An antibody Fv against a Panagrolaimus HTH OST-type protein

The target was an HTH OST-type domain-containing protein from Panagrolaimus sp. JU765, possibly a single domain of it. Its site was a largely acidic surface made of helices, loops and strands.

Target sequence: MPPDDFEKIRRQVHTIVSTDANGMSLEDLLEDIKAMFGYDLPELAKDHGYTAVQLLEMMVDDVIVETNGDEYWIQAMVKQDTKHV

Starting Fv: VH: QVQLVQSGAEVKKPGASVKVSCKASGYFDDNRGISWVRQAPGQGIEWMGWIGASGDETNYAQKVQGRVTMTTDRSTSTAYMDLRSLRSDDTAVYYCARGRLRGLGGEVRPVGMDVWGQGTTVTVSS VL: DVVMTQSPLSLPVTLGQPASISCRSSQSLLFLPGLNYLNWFQQRPGQSPRRLIYKAKLRASGVPDRFSGSGSGTDFTLKISRVEAEDVGFYYCMQDFSGPNTFGGGTKVEIK

Computed backbone of the complex, before any changes:
């Protein structure tokens, strides 16, 4: 996957996931991406040889992917060096 | 392919109570919520409230506040709606519908009603 | 509560012709750009409702592509590009933007 395309997707994902402090299901994230940006993340990932979950797991600075069997929960990464002023 | 299967039809007298069940197959045990709605004969859809699959969160419509209790049984993946002090205008088909809980804007609520039960007819007549 | 207003209340249609149903909300359902919390349901005679459209424009699984949703903010439309006999029934919009979830009054689609 081209680096610029990955960075665009990463920022789009972070924008959505950040709206819910408790995270969201993978299903919710995929729905919101499709509504906002018009693409199907699983299909886009498949075109580059990945699953949607594999792409999300590569976004180590932005998201946490948790799994329970075949269900996935996506949370925004909270950086420890980030402080409220 | 999740299904919601509701309990059978009920005939009640005014002043009685009814308890409708809604059993989920498969996906009842995470961040799901069950909404309850009803539809009087020849009328539109009226929201009654929702309950989280854990049973810890409930929200009731003002019109039925004080007469309704919603509960869950996690071991059987079943939600319940108990409507008390029945009146003739409670005659309706009662539906359960599943959604995902979202914390959007600081308020937790179910989003979507992607799976619906088959409905439970409750008739209240003297 | 968010008030949802549908029009028309009754929509007689000719088989094979397009149909359009309007839904308006008393407040904006737009959460983020392109992200509206508006749903469309179909209720065929004697059946429970089923979801057709979510997020204003996304088709639910198994819904034919002759159904489409559009609109943003407070003004939304459900379109059927070519009406089939099986499309007879009631159609409802519903907002899940803020609690309580509220429904439009419904639109009866029938063959003329």
């Amino acid at each position: 996957m081209p680096p610029d395309d990955f960075e665009k997707i990463r920022r789009q994902v972070h924008t959505i996931v950040s709206t819910d402090a408790n995270g969201m299901s993978l299903e919710d994230l995929l729905e919101d991406i499709k509504a906002m940006f018009g693409y199907d993340l699983p299909e886009l990932a498949k075109d580059h040889g990945y699953t949607a979950v594999q792409l999300l797991e590569m976004m180590v600075d932005d998201v946490i992917v948790e799994t329970n069997g075949d269900e996935y929960w996506i949370q925004a990464m909270v950086k420890q060096d980030t402080k409220h002023v | 392919q999740v299904q919601l299967v509701q309990s059978g039809a009920e005939v009640k007298k005014p002043g009685a109570s009814v308890k409708v069940s809604c059993k989920a197959s498969g996906y009842f045990d995470d961040n799901r919520g069950i909404s309850w709605v009803r539809q009087a004969p020849g009328q539109g859809i009226e929201w009654m409230g929702w309950i989280g699959a854990s049973g810890d969160e409930t929200n009731y419509a003002q019109k039925v506040q004080g007469r309704v209790t919603m509960t869950t049984d996690r071991s059987t993946s079943t939600a319940y709606m108990d409507l008390r002090s029945l009146r003739s205008d409670d005659t309706a088909v009662y539906y359960c519908a599943r959604g995902r809980l979202r914390g959007l804007g600081g308020e937790v609520r179910p989003v979507g009603m992607d799976v619906w039960g088959q409905g439970t007819t409750v008739t209240v007549s003297s | 509560d968010v008030v949802m207003t549908q029009s028309p209340l009754s929509l007689p249609v000719t088989l094979g012709q397009p149909a359009s149903i309007s839904c308006r909300s008393s407040q904006s359902l737009l959460f983020l750009p392109g992200l509206n919390y508006l749903n469309w349901f179909q209720q065929r005679p004697g059946q429970s409702p089923r979801r057709l459209i979510y997020k204003a424009k996304l088709r639910a699984s198994g819904v034919p592509d002759r159904f489409s949703g559009s609109g943003s903010g407070t003004d939304f439309t459900l379109k059927i590009s070519r009406v089939e006999a099986e499309d007879v029934g009631f159609y409802y919009c519903m907002q899940d933007f803020s609690g309580p979830n509220t429904f439009g009054g419904g639109t009866k689609v029938e063959i003329k």

All structures and binding effects described here were computed, and none was measured. Numbering runs sequentially along each chain. Binder residues are marked VH or VL, and unmarked residues belong to the target.

Step 1 was VH N31Y + VL G34I + VL K55Q. VH Asn31 rested against the target's Trp73, VL Gly34 grazed Ala35 and Met36, and VL Lys55 formed salt bridges with Glu31 and Asp32 while touching Ala35. All told, the variant was predicted to bind far more weakly than the start. It could not be placed reliably on the target. Losing a positive charge beside two carboxylates was a plausible cause, though the substitutions were not separated.

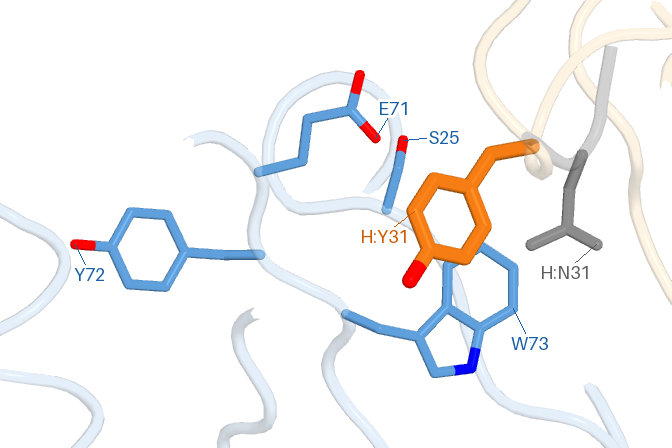
VH N31Y near Ser25, Glu71, Tyr72 and Trp73, with the old side chain gray, the new one orange and target residues blue. Only one of the repeated predictions is pictured each time, with dashes for its possible hydrogen bonds; the text goes by what most predictions agree on, which may be fewer bonds.

Step 2 was VH R102Q + VL F31V + VL L35T. VH Arg102 paired with Asp28 and Asp32, VL Phe31 lay against Thr19, and VL Leu35 against Asp32 and Met36. The thing to know about this set is that it greatly weakened the predicted interaction. No dependable pose emerged. Removing the charge and shrinking two hydrophobic side chains may both have contributed.

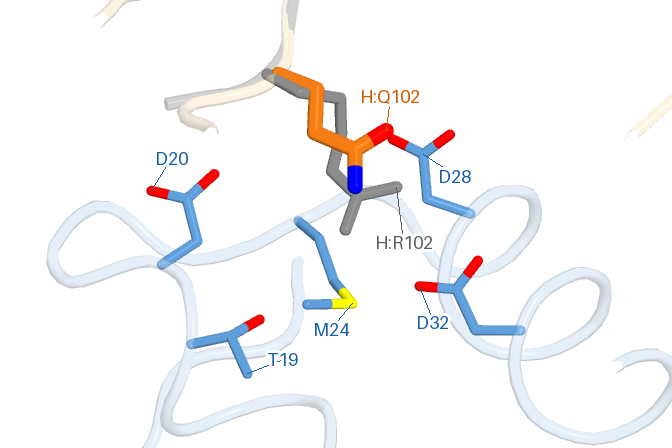
VH R102Q, overlaid on the earlier pose, with Asp20, Asp28 and Asp32.

Step 3 was VH R100S + G106Y + D114K, all in CDR-H3. VH Arg100 formed salt bridges with Glu27, Asp28 and Glu31, while the other two had no lasting contact. The predicted call: better, and this became the best design so far. VH Ser100 hydrogen-bonded to Asp28, VH Lys114 paired with Glu27, and VH Tyr106 found no stable partner. Elsewhere, VH Asp29 met Asn68, VH Arg102 settled against Asp20, and the VH Leu101 backbone bonded to Asn22. Exchanging an acid for a base near Glu27 may have more than repaid the lost arginine.

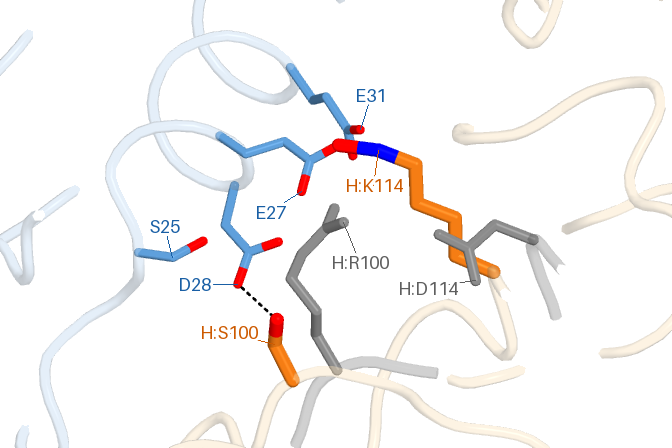
VH R100S + D114K with Ser25, Glu27, Asp28 and Glu31.

Step 4 was VH V108R, at a CDR-H3 valine with no persistent contact. With V108R included, the binder was expected to track the best design so far closely. The arginine hydrogen-bonded to Asn22, apparently for little net gain, and was not kept.

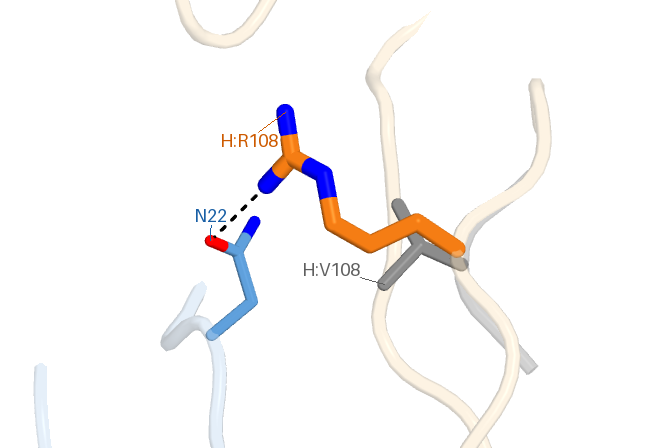
VH V108R with Asn22.

Step 5 was VL F31L, where the CDR-L1 phenylalanine leaned on Thr19. The predicted effect on binding, judged against the best design so far, was an improvement, and the substitution was kept. The leucine still touched Thr19, and VL Leu32 now reached it too, although VL Leu35 lost Met36. A smaller but still hydrophobic side chain probably let the loop fit the helix better.

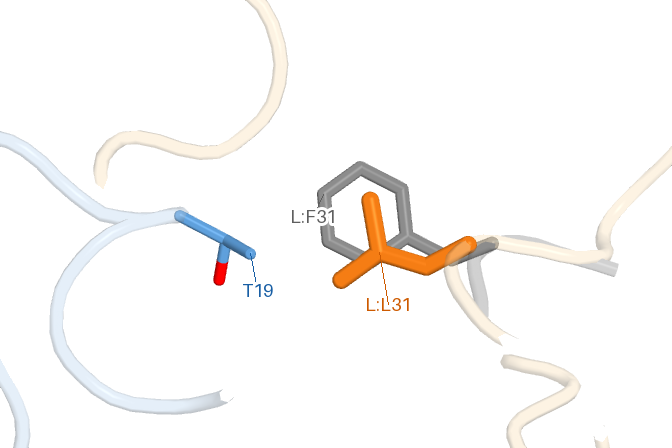
VL F31L with Thr19.

Step 6 was VH R102Y + VH G103F + VL G34R. VH Arg102 lay against Met24 and bridged Asp20, Asp28 and Asp32, the VH Gly103 backbone bonded to Asp20, and VL Gly34 skimmed Ala35 and Met36. Introducing these substitutions sharply decreased the predicted affinity, and left no trustworthy pose. Tyrosine could not supply a charge to the aspartate cluster, and bulky replacements for the glycines may have crowded the interface.

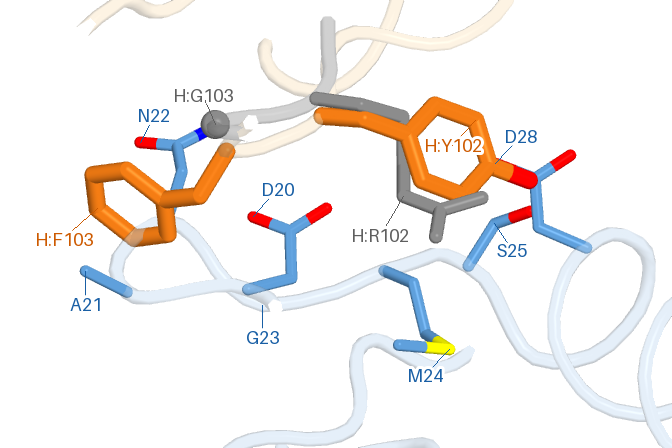
VH R102Y + G103F, overlaid on the earlier pose, with Asp20, Asn22, Met24 and Asp28.

Step 7 was VH L101E, at a leucine whose backbone bonded to Asn22. All told, the L101E variant was predicted to bind more weakly. The glutamate only brushed Asp28 and Trp73. Despite gains elsewhere, VH Leu104 lost its packing against Asp20, as did VH Lys114 against Glu27. A negative charge near Asp28 probably unsettled CDR-H3.

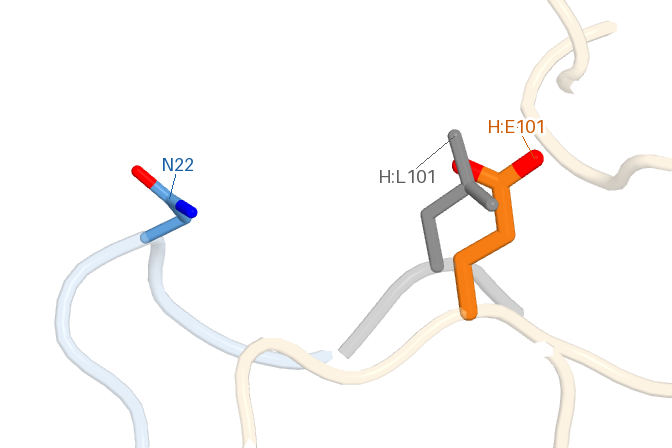
VH L101E with Asn22.

Step 8 was VH L104R + VH G112N + VL F97L. Of the old residues, only VH Leu104 had a steady contact, with Asp20. The thing to know about this combination is that it strengthened the modelled interaction, so all three were carried forward. VH Asn112 hydrogen-bonded to Asp28, while the other two held no lasting contact. The new bond and the added positive charge near an acidic surface could each have helped.

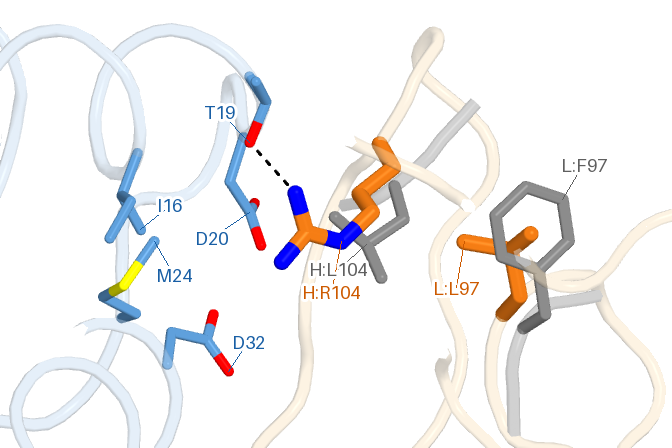
VH L104R + VL F97L with Ile16, Thr19, Asp20, Met24 and Asp32.

Step 9 tried VH L101E on this new background, where the leucine just grazed Trp73. The predicted call: worse. The glutamate sat at the fringe of Ser25, Asp28 and Trp73. VH Ser100 switched its hydrogen bond from Asp28 to Glu27, VH Arg98 lost its salt bridge to Glu71, and VH Arg102 left Met24. New bonds to Thr19 and Gly23 apparently did not compensate, and repulsion from Asp28 was again a likely cause.

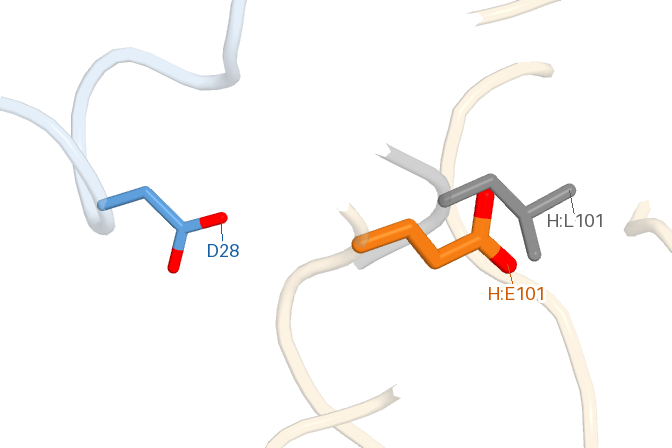
VH L101E with Asp28, the old binder overlaid on the new pose.

Step 10 was VL Y37H, at a CDR-L1 tyrosine that hydrogen-bonded to Asp32. The computed effect on binding, judged against the best design so far, was a large reduction. The histidine made no steady contact, although VL Leu35 regained Met36. Histidine was probably too short to reach the carboxylate that the tyrosine hydroxyl had held.

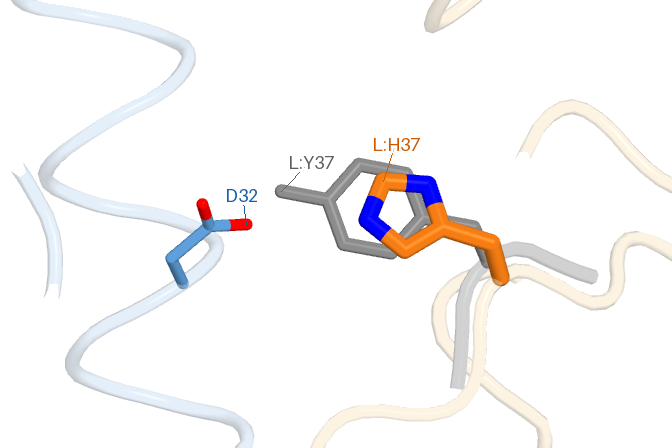
VL Y37H with Asp32.

Step 11 was VH D29Y + R102V + K114D. VH Asp29 bonded to Asn68 but sat near the like-charged Glu71. VH Arg102 engaged Met24 and the three aspartates, and VH Lys114 paired with Glu27 and Glu31. Introducing the set greatly decreased the expected affinity, and no pose could be assigned with confidence. Removing one positive charge and reversing another likely spoiled the match to the acidic site.

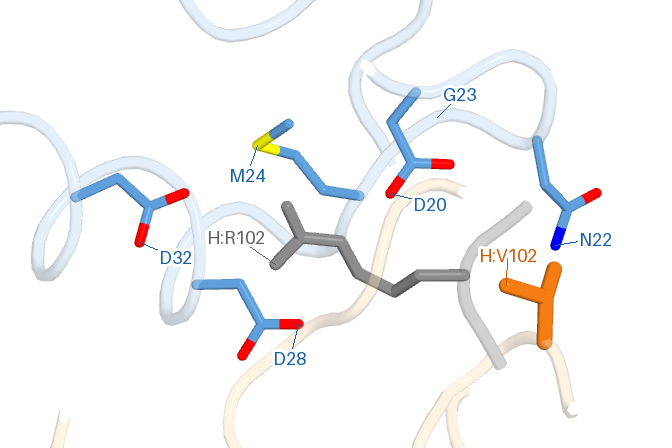
VH R102V, overlaid on the earlier pose, with Asp20, Met24, Asp28 and Asp32.

Step 12 returned to VH V108R, with the valine still lacking a steady contact. All told, the variant was predicted to bind more strongly, and it became the best design so far. VH Arg108 only skimmed Asn22, but VH Arg104 gained a hydrogen bond to that residue, while VH Arg102 gave up Asp32. The benefit may have been indirect, through VH Arg104, which had been absent in step 4.

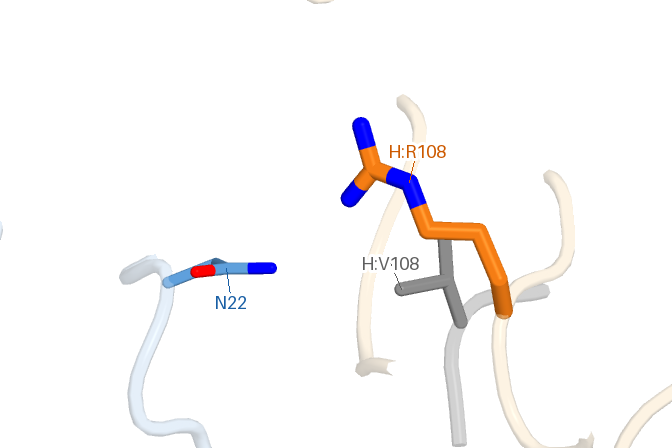
VH V108R with Asn22.

Step 13 was VH R108T + VH V111E + VL L58N. VH Arg108 lightly touched Asn22, VH Val111 grazed Asp28, and VL Leu58 lay across Lys34 and Ala35. The thing to know about this set is that it severely weakened the predicted interaction. VH Thr108 made only glancing contacts, VH Glu111 held none, and VL Asn58 kept just Ala35. Salt bridges formed to Asp20 and Glu31, but VH contacts with Asn68, Glu71 and Trp73 were lost. Making CDR-H3 more negative was a plausible cause.

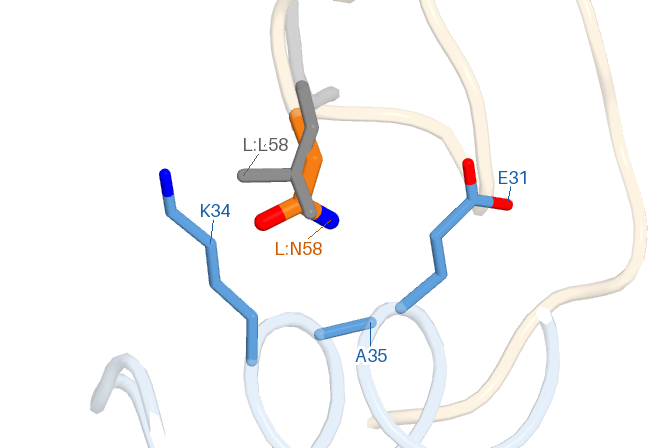
VL L58N with Glu31, Lys34 and Ala35.

Step 14 was VL L58D, at the same CDR-L2 leucine over Lys34 and Ala35. With L58D included, the binder was expected to perform much like the best design so far, and the leucine stayed. The aspartate paired with Lys34 and still touched Ala35, but among other shifts VL Lys55 lost Glu31 and VL Lys57 lost its packing against Ala35. An acid seemed tolerable where it faced a lysine, with gains and losses roughly cancelling.

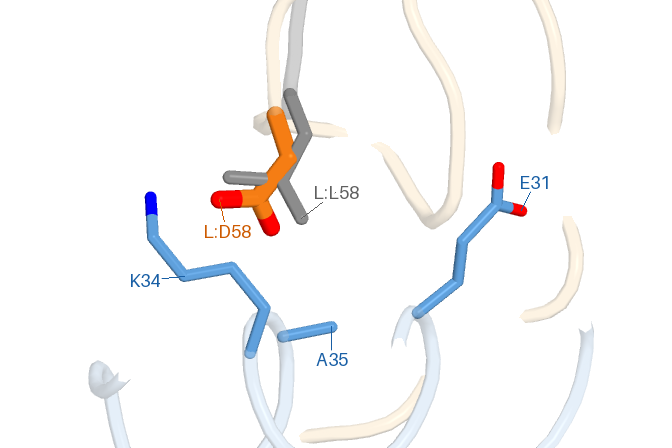
VL L58D with Glu31, Lys34 and Ala35.

Step 15 was VH Y27L, at a CDR-H1 tyrosine that bonded to Asn68 and rested on Asn68 and Gly69. The predicted effect on binding, judged against the best design so far, was about neutral, and the tyrosine was retained. The leucine scarcely reached Asp70, and VH Ser100 lost its bond to Asp28. The tyrosine's contacts therefore seemed to contribute little.

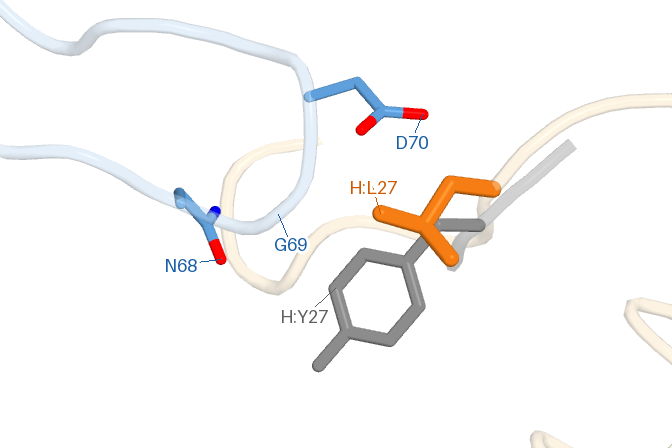
VH Y27L with Asn68, Gly69 and Asp70.

Step 16 was VH Y27L + VH L101W + VL Y54F. VH Tyr27 contacted Asn68 and Gly69, VH Leu101 brushed Trp73, and the framework residue VL Tyr54 lay against Glu31. Introducing the three decreased the predicted affinity. VH Leu27 had no stable partner, VH Trp101 grazed Asn22 and Trp73, and VL Phe54 kept Glu31. VH Arg102 regained Asp32, but VH Gly103 and VH Arg104 lost their bonds to Asn22. Since Y27L alone had been neutral, the bulky tryptophan may have displaced CDR-H3, though a cost from Y54F could not be excluded.

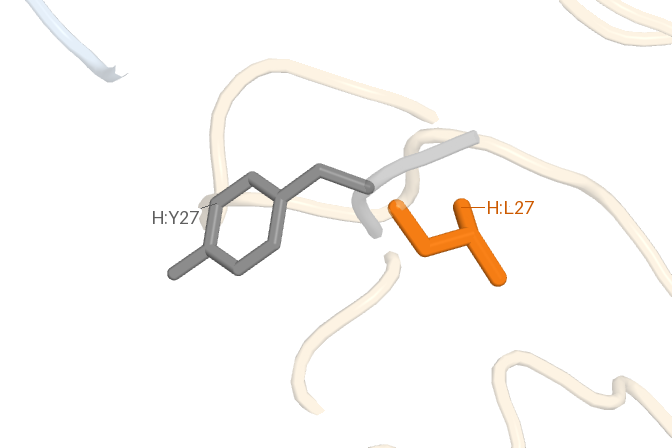
VH Y27L, the old binder overlaid on the new pose, with no target residue near enough to draw.

The best design overall came from step 12 and carried VH R100S + L104R + G106Y + V108R + G112N + D114K and VL F31L + F97L. It was predicted to bind far better than the start, with a confidently modelled interface.

Final Fv: VH: QVQLVQSGAEVKKPGASVKVSCKASGYFDDNRGISWVRQAPGQGIEWMGWIGASGDETNYAQKVQGRVTMTTDRSTSTAYMDLRSLRSDDTAVYYCARGSLRGRGYERRPVNMKVWGQGTTVTVSS VL: DVVMTQSPLSLPVTLGQPASISCRSSQSLLLLPGLNYLNWFQQRPGQSPRRLIYKAKLRASGVPDRFSGSGSGTDFTLKISRVEAEDVGFYYCMQDLSGPNTFGGGTKVEIK

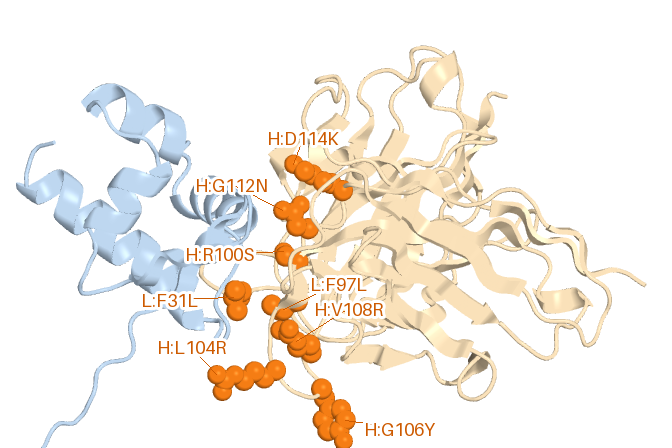
The whole final complex, with the target pale blue, the binder pale orange and side chains that differ from the start as orange spheres.

For this target, the predictions favored a positively charged CDR-H3 supported by hydrogen-bond donors. Arginine at VH 102 faced Asp20 and Asp28, lysine at VH 114 faced Glu27, and serine at VH 100 and asparagine at VH 112 bonded to Asp28. The VH Gly103 backbone and VH Arg104 held the loop around Asn22, and arginine at VH 108 helped only on the later background. In VL, they favored tyrosine at 37 for Asp32, lysine at 55 for Glu31 and Asp32, and leucines at 31 and 32 against the patch around Thr19. The clearest evidence, from single substitutions, supported VL Tyr37, VL Leu31 and VH Arg108, while VH 27 and VL 58 each tolerated a change.

The predictions disfavored glutamate at VH 101 and histidine at VL 37. They also went against every combination that added an acid to CDR-H3, replaced VH Arg102 or VL Lys55, or put a large side chain at VH Gly103 or VL Gly34, although those costs were never isolated.